# An antibody Fv against a DUF2255 family protein

The target is a DUF2255 family protein from Actinomycetes: MTELWTPDDLQRIASADELQIAPRRTDGTLRRWVPIWVVCVDEQVYVRTWYRRNTGWFAHVLDSHRACVRVPGLQTDVSVEHVGTGSERLRADVDTAYRTKYARYGTSTVDQMVAPEAAATTLLLAREQDRLS

The starting Fv, with heavy (HC) and light (LC) chains each numbered sequentially: VH: DVQLQESGPSLVKPSQTLSLTCSVTGDSITNDYWSWIRKFPGNRLEYMGYVEDEEDIYYNPSLKSRISITRDTSKNQYYLDLNSVTTEDTATYYCANGNLEYWGQGTLVTVSA VL: DIVLTQSPATLSVTPGNSVSLSCRASQSVSIFLHWYQQKSHESPRLLIKFASTRESGIPSRFSGSGSGTDFTLSINSVETEDFGMYFCQQDLKLPWTFGGGTKLEIK

Co-folded model of the target and the binder:
């Protein structure tokens, strides 16, 4: 079962420069932690793959649909849904969130994260209830 | 420039283990994940699996009990072991980076008595 | 496993003419569909990534389109160097899979 993100958790995620993600194996153990960019849109949490080397975490979460995530003050299990580019509205809102949050890294860097191929990788992270899985 | 080169025997007997090495130059293997692919006679390609690190490995279920992919960061190499081969494992074997952008030249391995 | 079905299996063309190659997925792969060329005794060469994005150094006569389950590789004004095998490949869902290929040959 998934839960809504609390306002405090959304604030922690929104203010963190990077979120760390660790995909879960089928036996319930975690893979290694990978730092990635993260944005919040309409009380939901989205990530995309950074198209650099060492991106196997994306393949793992597409397979398992489960991960653990952490930012300062928060560590929790999430379910992972591949929403892709989504509707025109969703695409625009997520792109704007990346451009706003990460503007200080310069236009050329942020453009990579809002390119069509990056938008197609968009994942929705939903908070899971506290249960073993 | 990332470059990959396969090496290993071209002839393997049935029931033996096929062992191949991929040597990577131009980057550290710790900066990507790395794939093995094979092409059968008749042009059928099969994705075999990948290694990212010692805890993050994928094997195609069709090969799961027979395949092992490992790496050695000190040599900047990664390896394929395929156990208990039959003539049906005759193929050209390729190494490639994880996203299949850079490929080795391929090595033909024939499994024959 | 996601099955990629390429058609036609063989396509004979006179240089200068244009062709289209089809790849159909058994379930949606979004835009995670890539096209490769392989000539005799060569490794596969990435042509088009993410359905429609041409890889650096690939001539503009190559283009890709589609999303979901139906994809097309188009070659405008085929040149003699274009003859060979063409494969589609998906990397949305493990195991990643390839199509059976289309052979482009001189008519």
């Amino acid at each position: 079962m998934t839960e809504l993100w609390t306002p405090d958790d959304l604030q922690r995620i929104a203010s963190a420069d990077e979120l760390q993600i660790a995909p879960r194996r089928t036996d319930g153990t975690l893979r290694r932690w990978v730092p990635i960019w993260v944005v919040c849109v309409d009380e939901q949490v989205y990530v995309r793959t950074w198209y650099r080397r060492n991106t196997g975490w994306f393949a793992h979460v597409l397979d398992s649909h489960r991960a653990c995530v952490r930012v300062p003050g928060l560590q929790t299990d999430v379910s992972v849904e591949h929403v892709g580019t989504g509707s025109e509205r969703l695409r625009a809102d997520v792109d704007t969130a990346y451009r706003t949050k990460y503007a200080r890294y310069g236009t050329s860097t942020v453009d990579q994260m809002v390119a069509p191929e990056a938008a197609a990788t968009t994942l929705l992270l939903a908070r899971e209830q506290d249960r073993l899985s | 420039d990332v470059q990959l080169q396969e090496s290993g025997p071209s002839l393997v007997k049935p029931s033996q283990t096929l062992s191949l090495t991929c040597s990577v130059t131009g980057d550290s293997i710790t900066n990507d994940y790395w794939s093995w692919i094979r092409k059968f006679p008749g042009n059928r390609l099969e994705y075999m699996g990948y290694v990212e690190d010692e805890e993050d490995i994928y094997y195609n279920p069709s090969l799961k009990s027979r395949i092992s992919i490992t790496r050695d960061t000190s040599k900047n190499q990664y390896y394929l072991d395929l156990n208990s081969v039959t003539t049906e494992d005759t193929a050209t074997y390729y190494c490639a980076n994880g996203n299949l952008e850079y490929w080795g030249q391929g090595t033909l391995v024939t499994v024959s008595a | 496993d996601i099955v990629l079905t390429q058609s036609p299996a063989t396509l004979s063309v006179t240089p200068g003419n244009s062709v289209s190659l089809s790849c159909r997925a058994s379930q949606s792969v979004s835009i995670f569909l890539h096209w490769y060329q392989q000539k005799s005794h060569e490794s596969p060469r990435l042509l088009i990534k993410f359905a429609s994005t041409r890889e650096s150094g690939i001539p503009s006569r190559f283009s890709g389109s589609g999303s979901g389950t139906d994809f097309t590789l188009s070659i405008n004004s085929v040149e003699t160097e274009d003859f060979g095998m063409y494969f589609c490949q998906q990397d949305l869902k493990l195991p990643w899979t390839f199509g059976g290929g289309t052979k482009l040959e001189i008519k």

All structures and outcomes here are computed predictions, untested by experiment.

## The light-chain aromatics and the acidic CDR-H2 loop

The first candidate is HC I57L + LC F32W. HC Ile57 only grazes target Arg31, whereas LC Phe32 nestles among target Phe58, His82, Ala120 and Thr121. This binder is predicted to bind far less avidly than the starting Fv, which remains the working design. No reliable pose emerges. The indole may be too large for the site, although the two mutations cannot be separated.

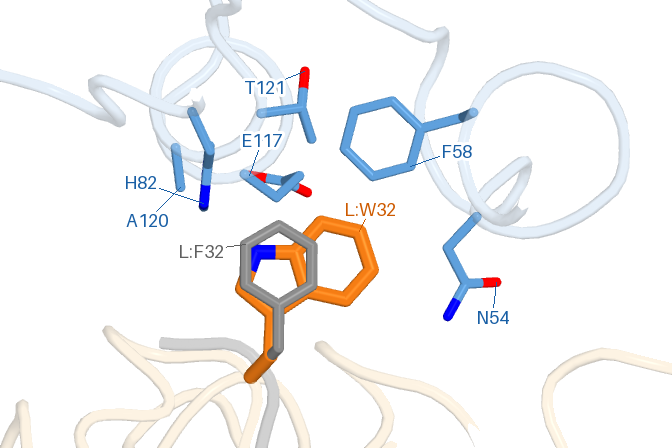
LC F32W near target Phe58, His82, Ala120 and Thr121, with the old side chain gray, the new one orange and target residues blue. Here and below, any dashes link polar atoms that lie close in one sampled model; the text counts only contacts that most of the models share.

HC D56E lengthens an acid that forms a salt bridge with target Arg31. In the prediction, the mutant looks like a wash and is set aside. The glutamate keeps the bridge and adds hydrogen bonds to target His60 and the Arg32 backbone, but these bring no evident gain.

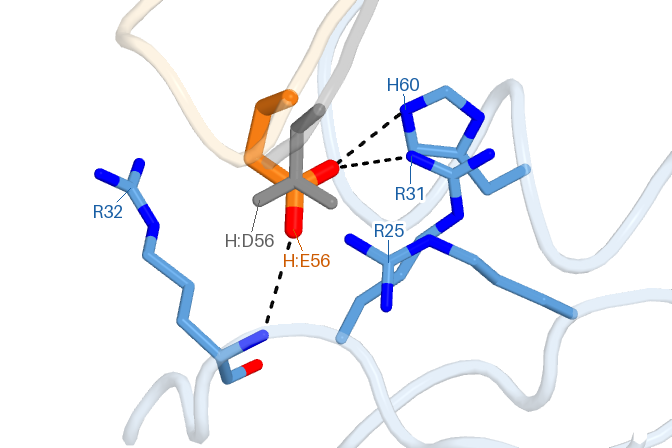
HC D56E with target Arg25, Arg31, Arg32 and His60.

HC E52W + LC F50K replaces an acid paired with target Arg32 and a ring lying against target Tyr51 and Glu117. Predicted binding is greatly weakened relative to the working design. The complex cannot be modelled with confidence; loss of the ion pair, loss of aromatic packing or both could be responsible.

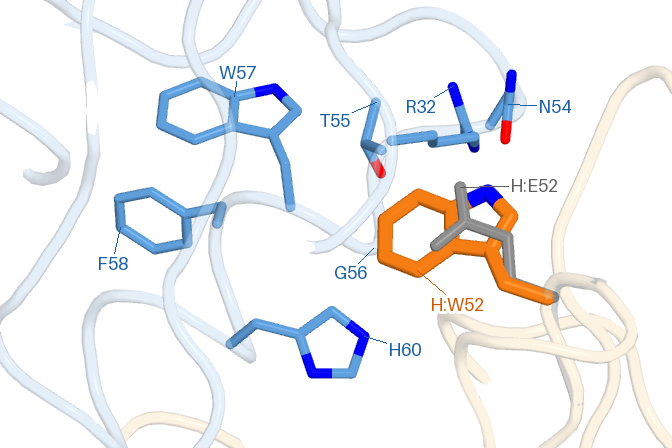
HC E52W, overlaid on the earlier pose, near target Arg32, Asn54, Thr55 and Gly56.

## CDR-H1 and the surrounding loops

HC Y33F + HC N99I removes the hydroxyl from a ring resting on target Thr55 and Gly56, and replaces an asparagine that just brushes Thr55. The computed effect on binding is neutral, and neither mutation is kept. HC Phe33 retains target Thr55, while HC Ile99 meets target Tyr51 and Arg52. Packing gained in one place may offset packing lost in another.

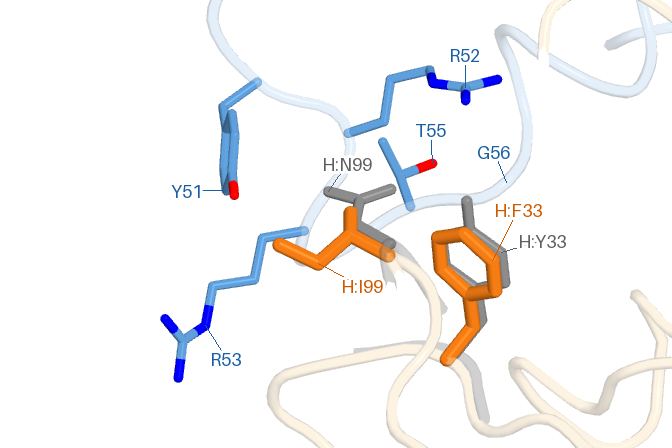
HC Y33F + HC N99I with target Tyr51, Arg52, Thr55 and Gly56.

In HC T30R + LC F50L, the threonine has no lasting target contact, while the phenylalanine touches target Tyr51 and Glu117. Swapping in this pair is expected to leave a weaker binder. LC Leu50 keeps target Glu117 but trades Tyr51 for Arg53. LC Asp91 gains a salt bridge to target Arg53, and HC Asp56 loses its own to target Arg31, suggesting an unprofitable rearrangement across both chains.

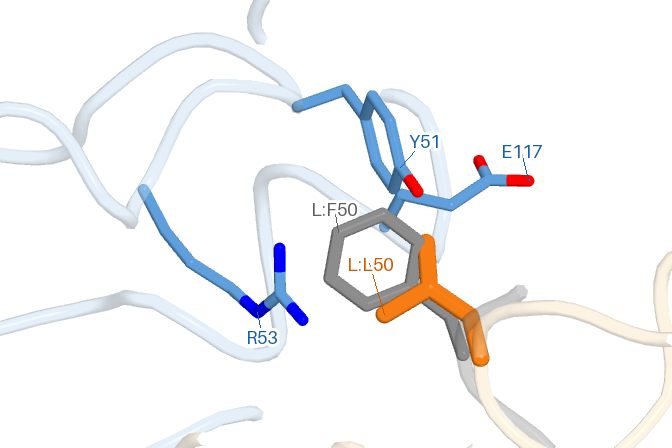
LC F50L with target Tyr51, Arg53 and Glu117.

HC D56L exchanges the acid paired with target Arg31 for a hydrocarbon of similar shape. The variant is predicted to associate about as readily as the working design and is not adopted. Leucine still lies against that arginine, and LC Thr53 gains a hydrogen bond to target Glu117. The salt bridge therefore seems dispensable, or easily compensated.

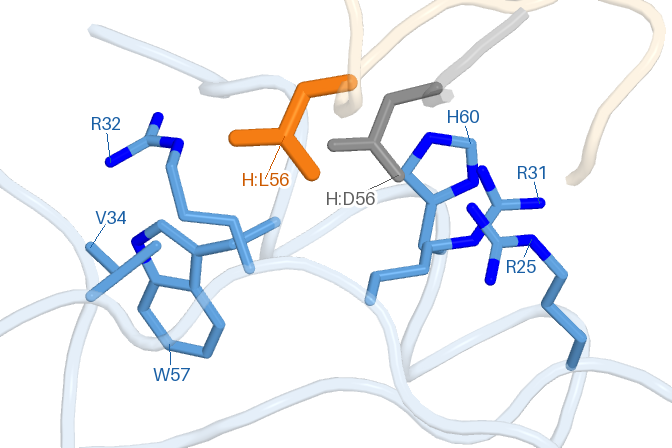
HC D56L with target Arg25, Arg31, Arg32 and His60.

HC D32G + HC E52F removes two acids, the first without a steady partner and the second bridged to target Arg32. Modelling suggests that this binder should bind less avidly. HC Phe52 leans on the arginine but cannot balance its charge, and HC Gly32 scarcely reaches target Arg53. The missing ion pair is a plausible cause, though glycine may also loosen its loop.

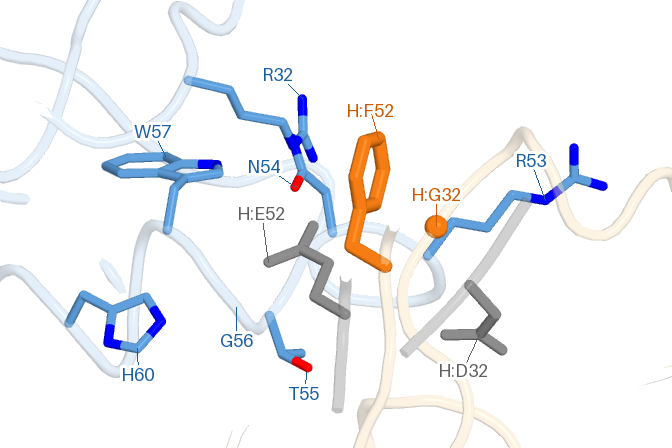
HC D32G + HC E52F with target Arg32, Arg53, Asn54 and Thr55.

HC D27L + LC S30G alters an aspartate with no persistent contact and a serine that skims target His82. The modelled mutant looks like a step backward. Neither new residue holds the target. Other residues gain bonds to target Arg53, while HC Tyr50 loses its hydrogen bond to target His60 and LC Phe32 leaves target Phe58. Contacts at the mutated sites do not explain the result.

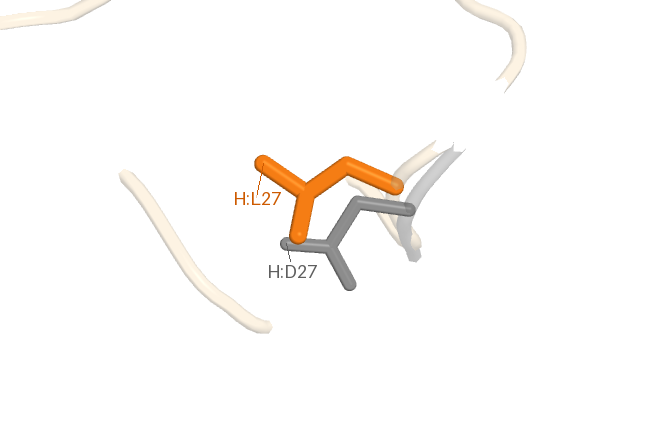
HC D27L, with the old binder overlaid on the new pose and no target residue near enough to draw.

HC Y33Q + HC N99I puts an amide in place of the ring on target Thr55 and Gly56, and again replaces the asparagine beside Thr55. Predicted binding is improved, and this candidate becomes the working design. HC Gln33 only lightly touches target Asn54, Thr55 and Gly56, and HC Ile99 has no stable contact. Elsewhere, HC Asp53 gains packing against target Arg32, and LC Phe32 loses target Phe58. Comparison with HC Y33F + HC N99I indicates that glutamine outperforms phenylalanine when the isoleucine is present, perhaps because a flexible polar group suits the polar target loop.

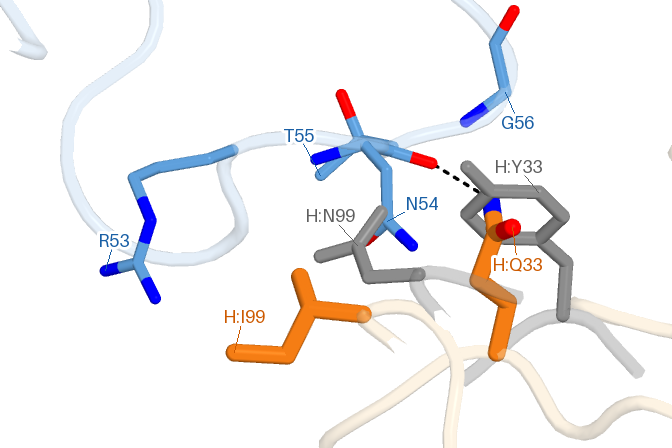
HC Y33Q + HC N99I with target Arg53, Asn54, Thr55 and Gly56.

## Aromatic rings against the target's helices

LC F32V shrinks the side chain now resting on target Ala120 and Thr121. The computed effect, judged against the new working design, is a large reduction in binding. No dependable pose is found. A short, branched valine probably cannot cover the helical surface that the ring spans.

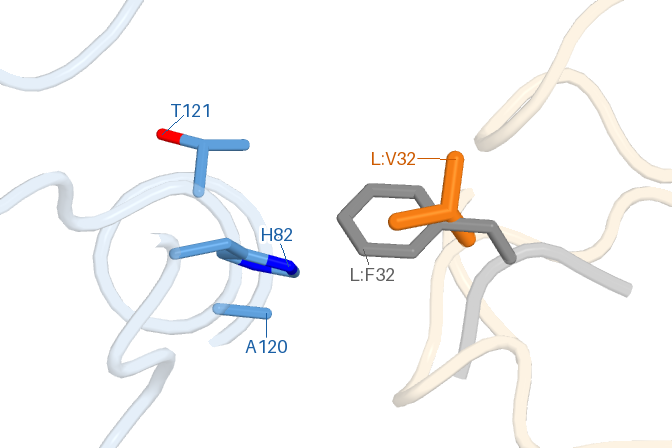
LC F32V with target His82, Ala120 and Thr121.

HC Y50M + LC F32Y replaces a tyrosine that touches target Gly56 and hydrogen-bonds to His60, and adds a hydroxyl to the ring on target Ala120 and Thr121. These swaps are expected to leave a much weaker binder. Its placement is uncertain, so new contacts cannot be assigned. The lost hydrogen bond or a poorly accommodated hydroxyl could each contribute.

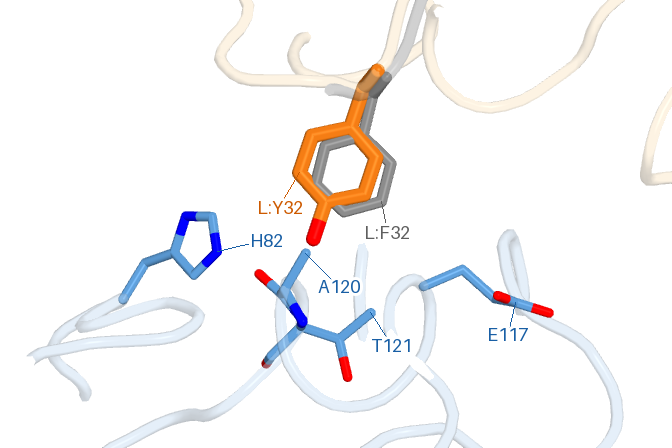
LC F32Y, overlaid on the earlier pose, near target His82, Glu117, Ala120 and Thr121.

HC Y50N changes only the tyrosine at target Gly56 and His60. The variant is predicted to associate less readily than the working design. Asparagine makes no sustained contact, and HC Glu52 loses a hydrogen bond to the target Gly56 backbone. The ring seems both to reach the target and to help seat its neighbours.

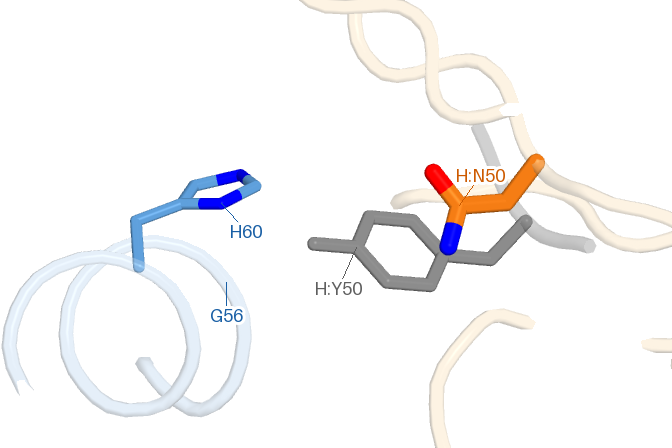
HC Y50N with target Gly56 and His60.

HC N31Q + LC F50K lengthens an amide lacking a regular partner and replaces the ring against target Glu117. This binder is expected to bind far less avidly, and it yields no trustworthy pose. Although lysine might seem a natural partner for glutamate, both candidates carrying it fare badly, hinting that packing matters more here. Each, however, carries a second mutation.

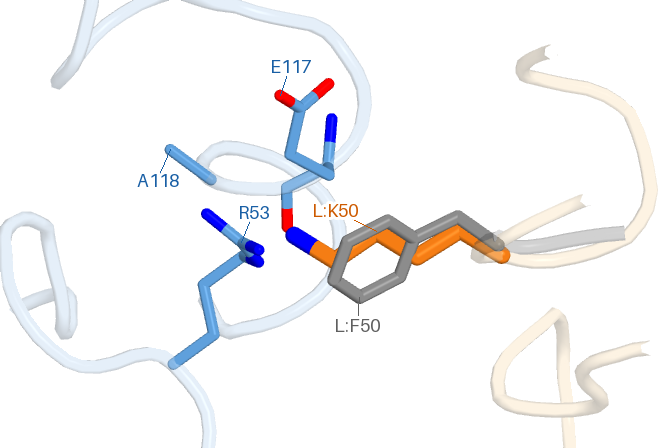
LC F50K, overlaid on the earlier pose, near target Arg53, Glu117 and Ala118.

## Around the target's Tyr51–His60 segment

HC D56E returns, now alongside HC Gln33 and Ile99, where the aspartate bridges to target Arg31 and hydrogen-bonds to His60. The mutant looks like an improvement in the prediction and becomes the working design. Glutamate gives up target Arg31, keeps His60 and settles against Gly56. HC Glu52 gains a hydrogen bond to the target Thr55 backbone, although HC Tyr50 and Glu55 lose theirs to target His60 and Arg25, respectively. Since the same mutation is neutral in the starting Fv, its extra reach appears useful only with the altered neighbouring loops.

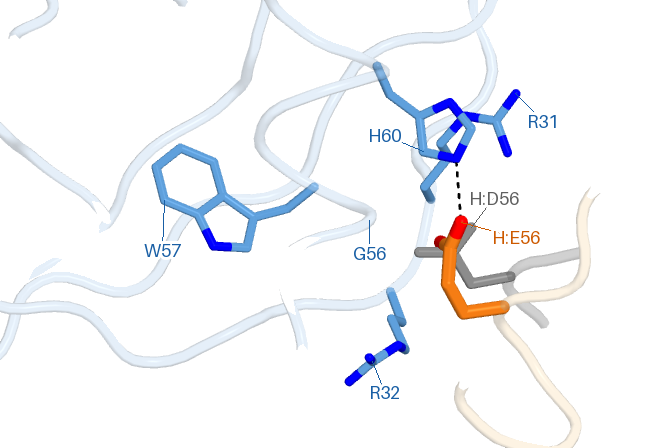
HC D56E with target Arg31, Arg32, Gly56 and His60.

HC Y50E replaces a ring that now only grazes target Gly56 and His60. Predicted binding is sharply weakened. The new acid finds no steady partner, HC Glu56 turns to target Arg25 and Arg31, and HC Glu52 loses its hold on target Asn54, Thr55 and Gly56. As with asparagine, removing the ring seems to unseat the loop, and crowded negative charges may add to the cost.

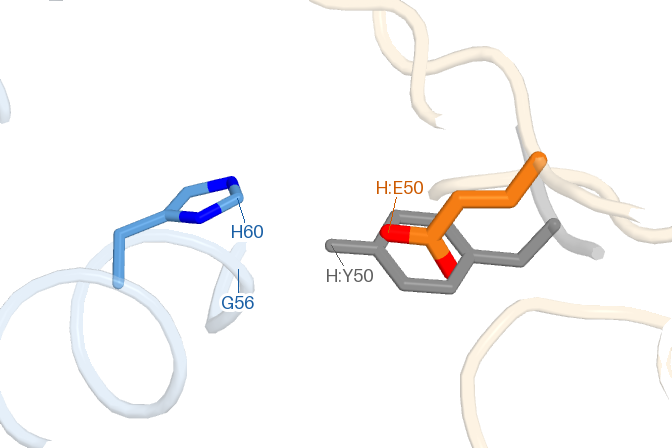
HC Y50E with target Gly56 and His60.

HC N31E + LC D91Y changes an asparagine whose backbone hydrogen-bonds to target Arg53 and an aspartate paired with target Arg52. The computed effect is a large reduction in binding. The pose shifts: HC Glu31 rests against target Arg53, LC Tyr91 has no lasting contact, and HC Glu52 releases target Asn54 through Gly56. The lost salt bridge may contribute, but either mutation could drive the shift.

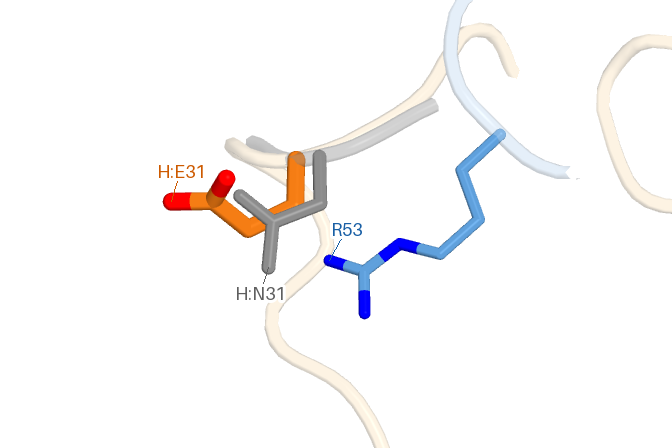
HC N31E beside target Arg53, with the old binder overlaid on the new pose.

LC D91W alone replaces the acid paired with target Arg52. The swap is expected to leave a weaker binder. Tryptophan lies against target Tyr51, while target Arg52 pairs with HC Glu101 and comes close to the like charge of LC Lys49. The added packing apparently fails to repay the loss of the original ion pair.

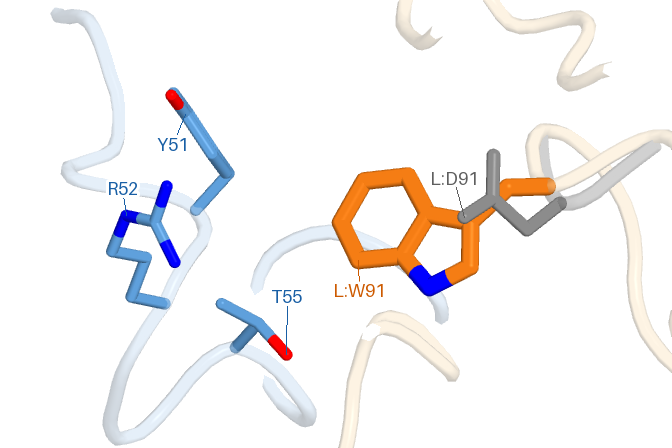
LC D91W with target Tyr51, Arg52 and Thr55.

## The interface as a whole

The best design carries HC Y33Q + HC D56E + HC N99I: VH: DVQLQESGPSLVKPSQTLSLTCSVTGDSITNDQWSWIRKFPGNRLEYMGYVEDEEEIYYNPSLKSRISITRDTSKNQYYLDLNSVTTEDTATYYCANGILEYWGQGTLVTVSA VL: DIVLTQSPATLSVTPGNSVSLSCRASQSVSIFLHWYQQKSHESPRLLIKFASTRESGIPSRFSGSGSGTDFTLSINSVETEDFGMYFCQQDLKLPWTFGGGTKLEIK

It is predicted to bind far better than the starting Fv, with moderate confidence in the modelled interface.

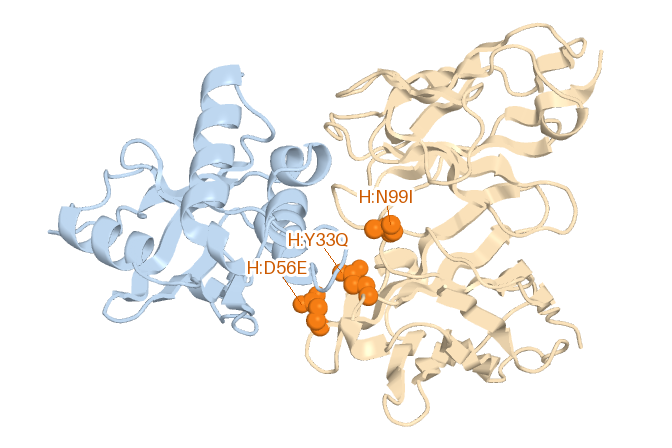
The final complex, with the target pale blue, the binder pale orange and the mutated side chains as orange spheres.

The predictions favor acids facing the target's arginines: HC Glu52 and Asp53 at target Arg32, LC Asp91 at target Arg52, and HC Asp27 at target Arg53. Of these, only LC Asp91 is probed alone. They also favor a combination of polar HC Gln33, hydrophobic HC Ile99 against target Tyr51 and Arg52, and the longer acid HC Glu56 at target Gly56 and His60.

On the target's helices, the preferred side chains are hydrophobic: LC Phe32 at target Ala120 and Thr121 and, less certainly, LC Phe50 at target Glu117, supported by the unvaried LC Ile31, Leu92 and Leu94. HC Tyr50 appears worth keeping even when its direct contact is slight. The predictions disfavor shrinking LC Phe32 and probably enlarging it, replacing HC Tyr50 with a smaller polar or acidic residue, and trading LC Asp91, or probably HC Glu52, for aromatic bulk.